# Designing a nanobody against a helix-hairpin-helix protein

The target is a helix-hairpin-helix domain-containing protein from Ferrimonas lipolytica.

Target sequence: MSADKGTTTAAVKAPVSATSKAQSSKNRVNINSASATQLANGLTGIGAKKAQAIVEFRSTHGKFKNINELSKVKGIGAELIAKNIERIAL

Starting nanobody, numbered sequentially along its chain: QVQLQESGGGLVQAGGSLRLSCAASGSIRSINYVGWYRQAPGKQRELVAHSLGDIGTKYADSVKGRFTISRDNAKNTVYLQMNSLKPEDTAVYYCNAVIYLLDGIPGRYWGQGTQVTVSS

Folding the sequences together gives this model.
Amino acid sequence: MSADKGTTTAAVKAPVSATSKAQSSKNRVNINSASATQLANGLTGIGAKKAQAIVEFRSTHGKFKNINELSKVKGIGAELIAKNIERIAL
Amino acid sequence: QVQLQESGGGLVQAGGSLRLSCAASGSIRSINYVGWYRQAPGKQRELVAHSLGDIGTKYADSVKGRFTISRDNAKNTVYLQMNSLKPEDTAVYYCNAVIYLLDGIPGRYWGQGTQVTVSS
Repeated sequence: MSADKGTTTAAVKAPVSATSKAQSSKNRVNINSASATQLANGLTGIGAKKAQAIVEFRSTHGKFKNINELSKVKGIGAELIAKNIERIAL
Repeated sequence: QVQLQESGGGLVQAGGSLRLSCAASGSIRSINYVGWYRQAPGKQRELVAHSLGDIGTKYADSVKGRFTISRDNAKNTVYLQMNSLKPEDTAVYYCNAVIYLLDGIPGRYWGQGTQVTVSS
């Protein structure tokens, strides 16, 4: 079991003027190179079947050029993409 | 580095309109998720609208039909057009975006917030 170390650093706050800071997971998955196992392990709500569909899609249609192309994969819609979007690298 | 800066907030009478802008600066490959959130005093921040471009746009029920999210990708700017404003819309409004840098690495960014006050 990989622990999310529960760095319960307070909810993201914008403490200073005009400064924006990225709050992203350091554990990203590249959807153009990751194996089905890596996709299933790295993305919430994407199990083995959906992960295999991602791999098959890029194999037959070419690499994903933008994240929204994931919605063309059966079973993957806008809600699932939004849930994972900061973990998905291209 | 990416920065988000909101503008366009202010004081407006009920029934009026405001257009909020959120300008993203930095070396940006793409902006793939945009959201507007708001937080009234003593309440939790809530989603107002978000967009994943052509694949989905969602509005909170309380603003549907009155607010419109849009974007100008050439300017890396996101907008929230707010019409028929009500005192209940009074809040600090925050821009949120997931932005891909040139290396394909995503990051989630928040703006500082802009106050919207709707007087009756």

All structures and binding effects described here are computed predictions rather than measurements.

## CDR3 at the target's Glu86, and CDR1 at its Leu90

What does R108S do in the binder's CDR3?

Result: The variant ranks far worse than the starting design. Arg108 lies against the target's helical Glu86, forms a salt bridge with it, and makes a backbone hydrogen bond to the target's Gln23. Serine is short and uncharged, so losing the ion pair is a likely cause, though the variant cannot be placed reliably on the target.

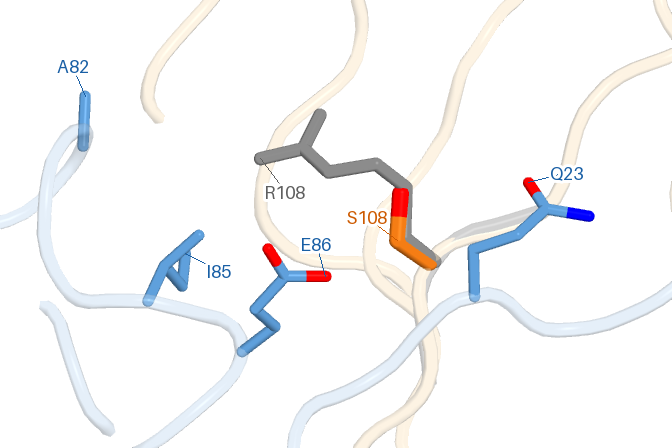
R108S on the earlier design's pose near target Gln23 and Glu86, with the old side chain gray, the new one orange and target residues blue. Throughout, dashed lines are the polar contacts of just the one model drawn; the text goes by what most predictions agree on, which may be fewer bonds.

How does R29F, in CDR1, compare?

Result: It ranks about level, so the starting sequence remains the working design. Arg29 rests against the target's Leu90, whereas phenylalanine only grazes the target's Lys65. The pose shifts and the binder's Leu52 loses a backbone hydrogen bond to target Asn68, apparently at little net cost.

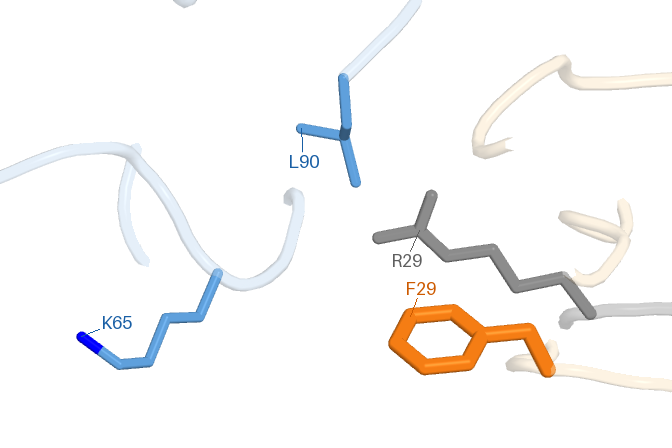
R29F beside target Lys65 and Leu90.

What about R108I?

Result: This variant ranks worse and has no dependable pose. Isoleucine offers more nonpolar surface than serine, but neither can pair with the target's Glu86, which again suggests that the charge matters.

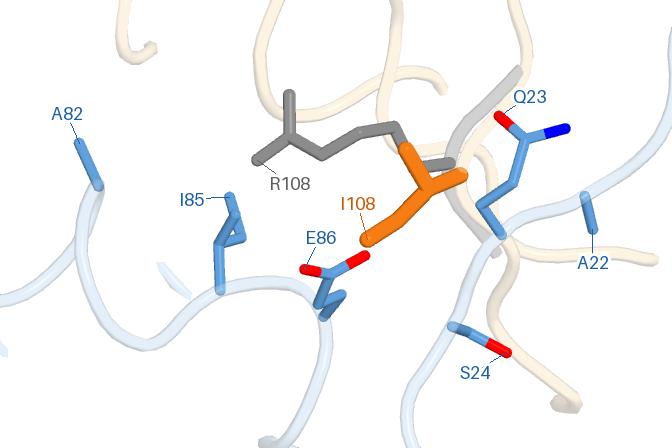
R108I on the earlier design's pose, near target Gln23, Ile85 and Glu86.

## CDR2 along the helices, and CDR3 at the target's Arg28

What happens with L52Y in CDR2?

Result: The ranking is worse. Leu52 sits against Ala78 in a target helix, and its backbone hydrogen-bonds to the target's Asn68. The tyrosine variant's placement is uncertain, but a large ring may be hard to fit so close to the helix.

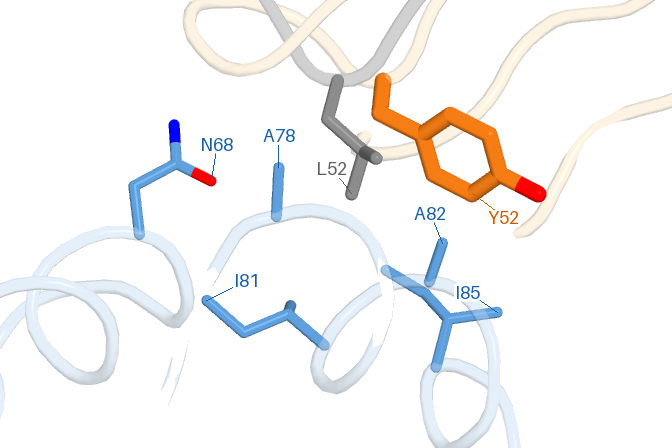
L52Y among target Asn68, Ala78, Ile81, Ala82 and Ile85.

How do D54P in CDR2 and G107E in CDR3 fare together?

Result: The pair ranks better, and both edits enter the working design. Asp54 only brushes the target's Asn68, while proline settles against it and may stiffen the loop. Gly107 has no consistent partner, while glutamate forms a salt bridge with the target's Arg28.

The pose also moves. The binder's Asn32 and Leu52 now reach target Ile85, and its Ile55 reaches target Ile67. Hydrogen bonds from the binder's Leu52 to Asn68 and from its Tyr100 to the Ile85 backbone disappear. Neither edit can be credited alone.

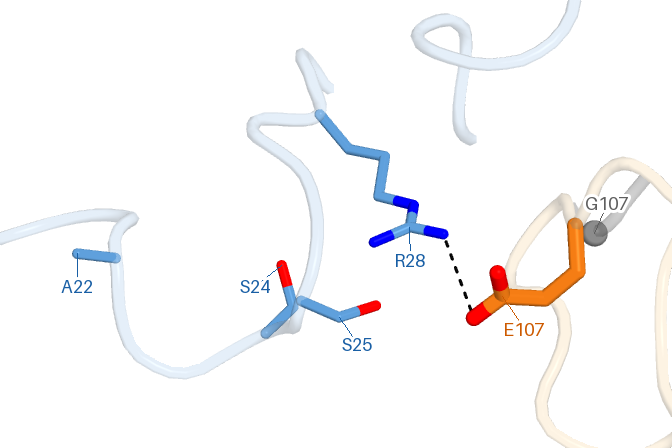
G107E near target Ala22, Ser24, Ser25 and Arg28.

What follows from combining I105R and R108P in CDR3?

Result: The variant ranks far worse than the working design, with no trustworthy pose. Ile105 lies along the target's Arg28, so an arginine there could bring like charges together. Proline at 108 gives up the salt bridge to target Glu86 and constrains the backbone. Either edit, or both, could be responsible.

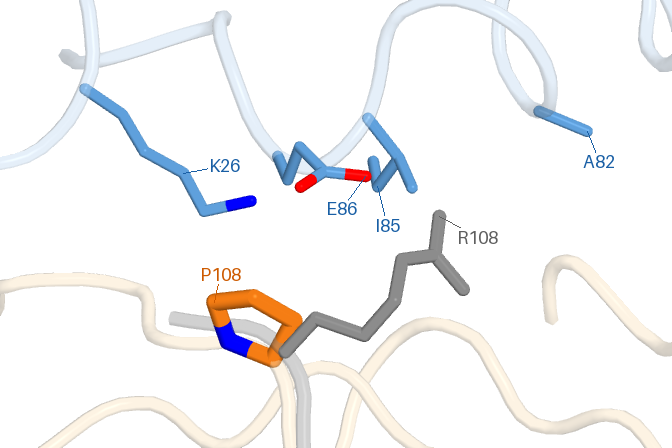
R108P on the earlier design's pose, near target Lys26, Ile85 and Glu86.

## Around the target's Glu79, Ile85 and Glu86

How does V98K, at the base of CDR3, turn out?

Result: It ranks far worse. Val98 fits against the target's Ile85 and Glu86. Although lysine might seem a match for the glutamate, no reliable complex emerges. The spot probably suits a compact, nonpolar side chain better than a long, charged one.

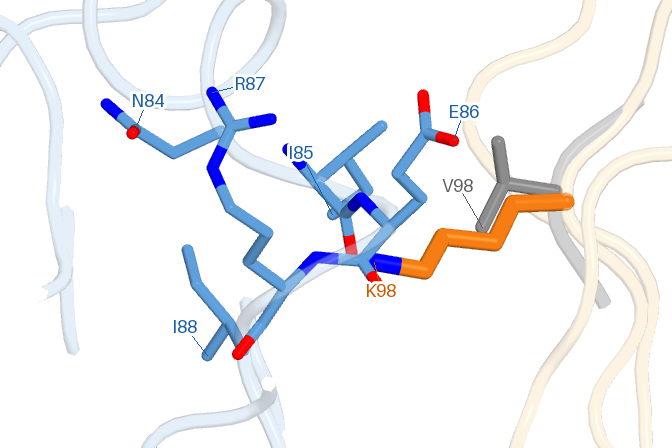
V98K on the earlier design's pose, near target Ile85, Glu86 and Ile88.

What is the effect of H50D in CDR2?

Result: This variant ranks better and becomes the working design. His50 hydrogen-bonds to the target's Glu79, whereas aspartate makes no lasting target contact. As the pose shifts, the binder's Tyr33 leaves target Ile85 and its Lys58 loses a salt bridge to Glu79. These losses do not explain the gain.

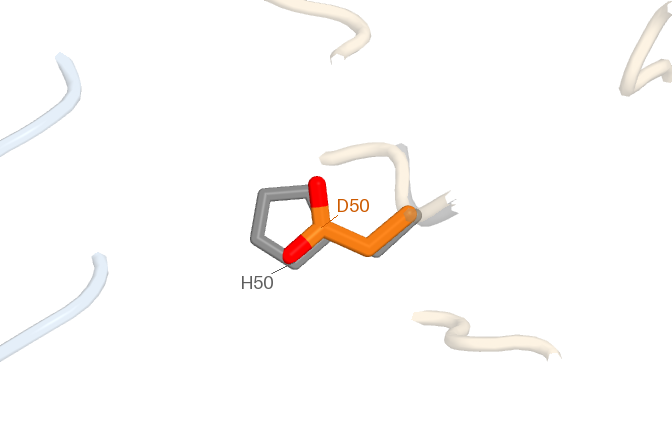
H50D with the old binder laid onto the new pose, where no target residue is close enough to be drawn.

## CDR3 and CDR1 at the target's loops

What do L102G and P106G do together in CDR3?

Result: They rank far worse, and the binder's position becomes uncertain. Leu102 has no regular target contact, but Pro106 nestles among the target's Arg28, Glu86, Ile88 and Ala89, with a backbone hydrogen bond to Arg28. Glycine removes the proline ring, and both edits may loosen the loop, so their effects cannot be separated.

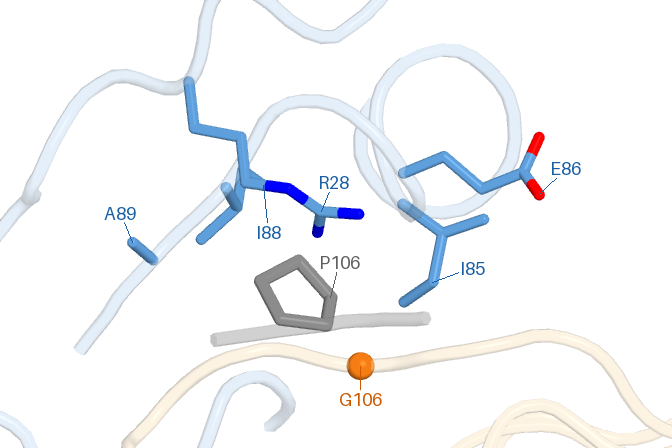
P106G among target Arg28, Glu86, Ile88 and Ala89.

Where does R29H land?

Result: It ranks worse. In the current pose, Arg29 hydrogen-bonds to the backbone of the target's Lys65 as well as touching its Leu90. The shorter histidine only skims Lys65. Arginine lacked this hydrogen bond when phenylalanine was tried, which may be why replacing it costs more now.

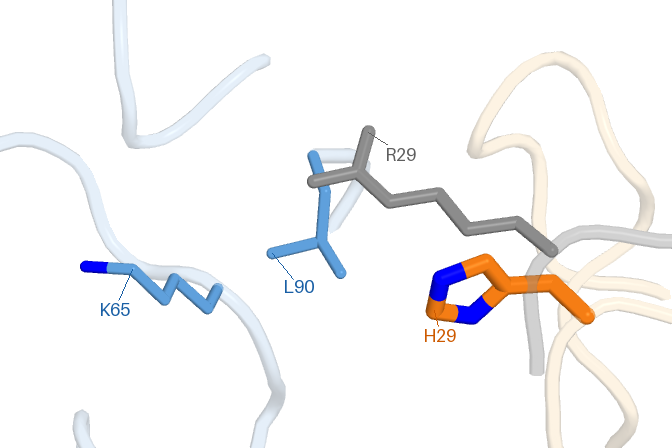
R29H beside target Lys65 and Leu90.

And P106I on its own?

Result: The variant ranks far worse, without a credible pose. Isoleucine is nonpolar too, but it lacks the ring that restricts proline's backbone. Together with the glycine variant, this suggests that the site between the target's Arg28 and Ile88 depends on proline's particular shape.

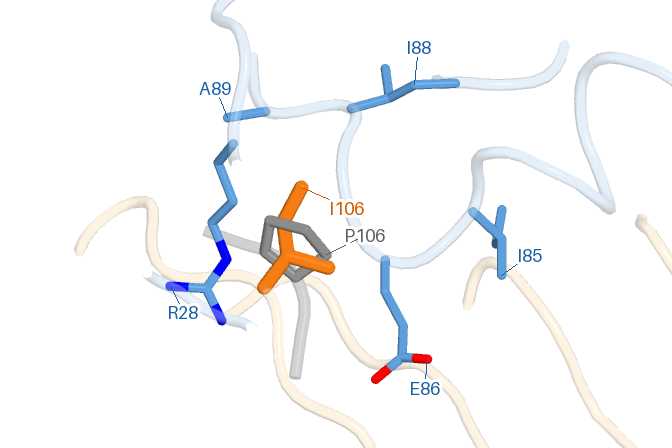
P106I on the earlier design's pose, among target Arg28, Glu86, Ile88 and Ala89.

What does G104A change in CDR3?

Result: The edit ranks far better and joins the working design. Gly104 makes a backbone-to-backbone hydrogen bond with the target's Leu90. Alanine keeps that bond and adds a methyl group against the leucine. This nonpolar contact, perhaps with reduced loop flexibility, is the likely source of the gain.

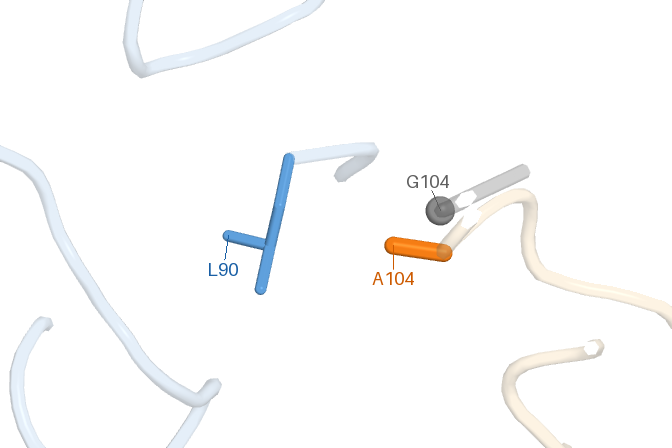
G104A next to target Leu90.

## CDR2 and CDR1 at the target's Ile67 and Asn68

How does P54M fare in CDR2?

Result: It ranks far worse. Pro54 sits snugly against the target's Asn68, which methionine hardly reaches despite its length. Aspartate also made little contact here, so proline's compact ring may hold the loop in a way that neither can.

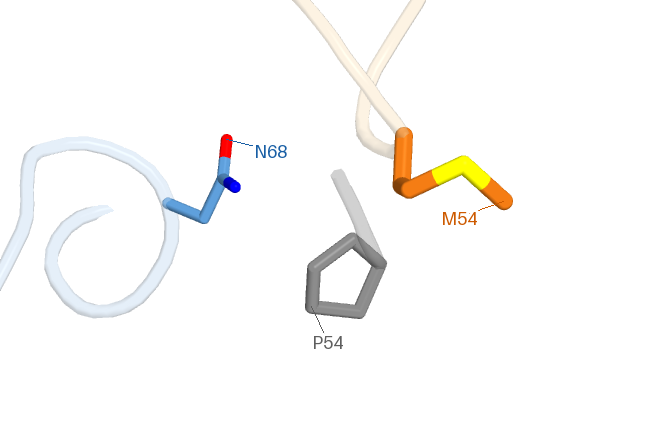
P54M next to target Asn68.

What comes of N32T in CDR1?

Result: The ranking is far worse. Like Asn32, threonine touches the target's Ile67 and Ile85, and the binder's Ile55 even gains a contact with Ile67. The contacts leave this drop unexplained.

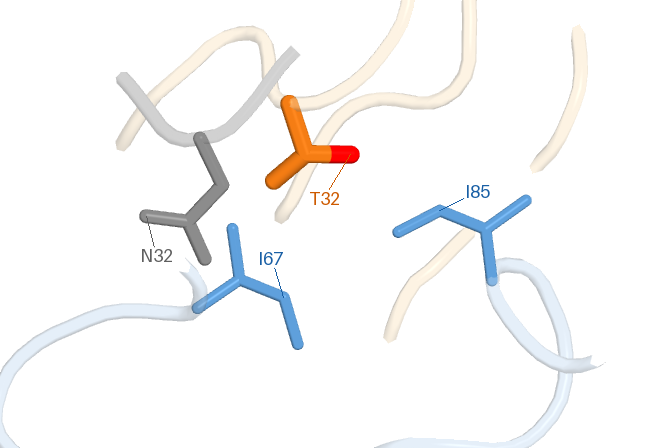
N32T beside target Ile67 and Ile85.

What happens when I55L in CDR2 is paired with R108N in CDR3?

Result: Together they rank far worse. Ile55 spans the target's Asn68, Ser71, Ala78 and Ile81, while the differently branched leucine retains only Ile81. Asparagine at 108 loses both the packing and the salt bridge with target Glu86. The pose shifts, costing the binder's Arg29 its bond to the Lys65 backbone and its Ala104 the packing with Leu90. The loss cannot be assigned to either edit alone.

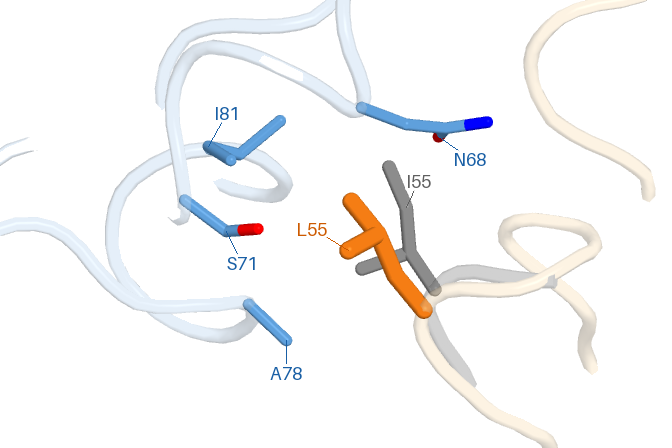
I55L near target Asn68, Ser71, Ala78 and Ile81, with the old binder laid onto the new pose.

How does N32D compare with the working design?

Result: It ranks worse. Aspartate keeps asparagine's contact with the target's Ile67 but loses Ile85. The binder's Leu52 also leaves Ile85, while its Ile55 gains Ile67. A charge beside these isoleucines may be unfavorable, but neutral threonine fares poorly too, so something specific to asparagine's amide or shape may matter.

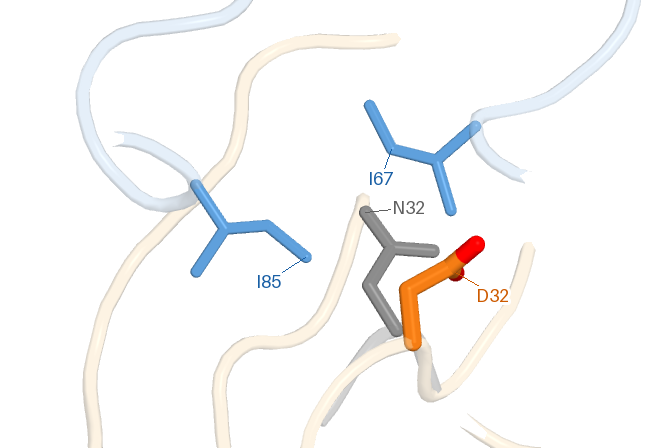
N32D beside target Ile67 and Ile85.

## The whole interface

The best design carries H50D, D54P, G104A and G107E. It ranks far better than the start, and its interface is predicted with confidence.

Final sequence: QVQLQESGGGLVQAGGSLRLSCAASGSIRSINYVGWYRQAPGKQRELVADSLGPIGTKYADSVKGRFTISRDNAKNTVYLQMNSLKPEDTAVYYCNAVIYLLDAIPERYWGQGTQVTVSS

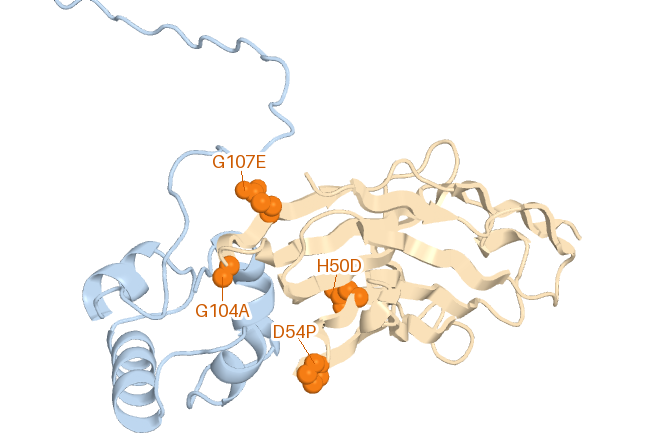
The final complex, with the target pale blue, the binder pale orange and side chains that differ from the start shown as orange spheres.

## What this target wants from a binder

Along the target's helices, the predictions favor compact, mostly nonpolar binder side chains: Leu52 against Ala78, Ala82 and Ile85, Pro54 against Asn68, Ile55 between Asn68 and Ile81, and Val98 against Ile85 and Glu86. The binder's Asn32 is preferred beside target Ile67 and Ile85. Aspartate is favored over histidine at binder position 50, for unclear reasons.

At the target's loops, the predictions favor a closely fitted CDR3. The binder's Tyr100 meets Ile88 and Leu90, Ala104 adds a methyl against Leu90, Ile105 lies along Arg28, and Pro106 sits between Arg28 and Ile88. Polar pairings complete the site: binder Arg108 with target Glu86, binder Arg29 with the target's Lys65 backbone, and binder Glu107, tested only alongside Pro54, with target Arg28.

The predictions argue against removing the charge at binder position 108, replacing Pro54 or Pro106, or introducing tyrosine at 52, lysine at 98, histidine at 29, or threonine or aspartate at 32.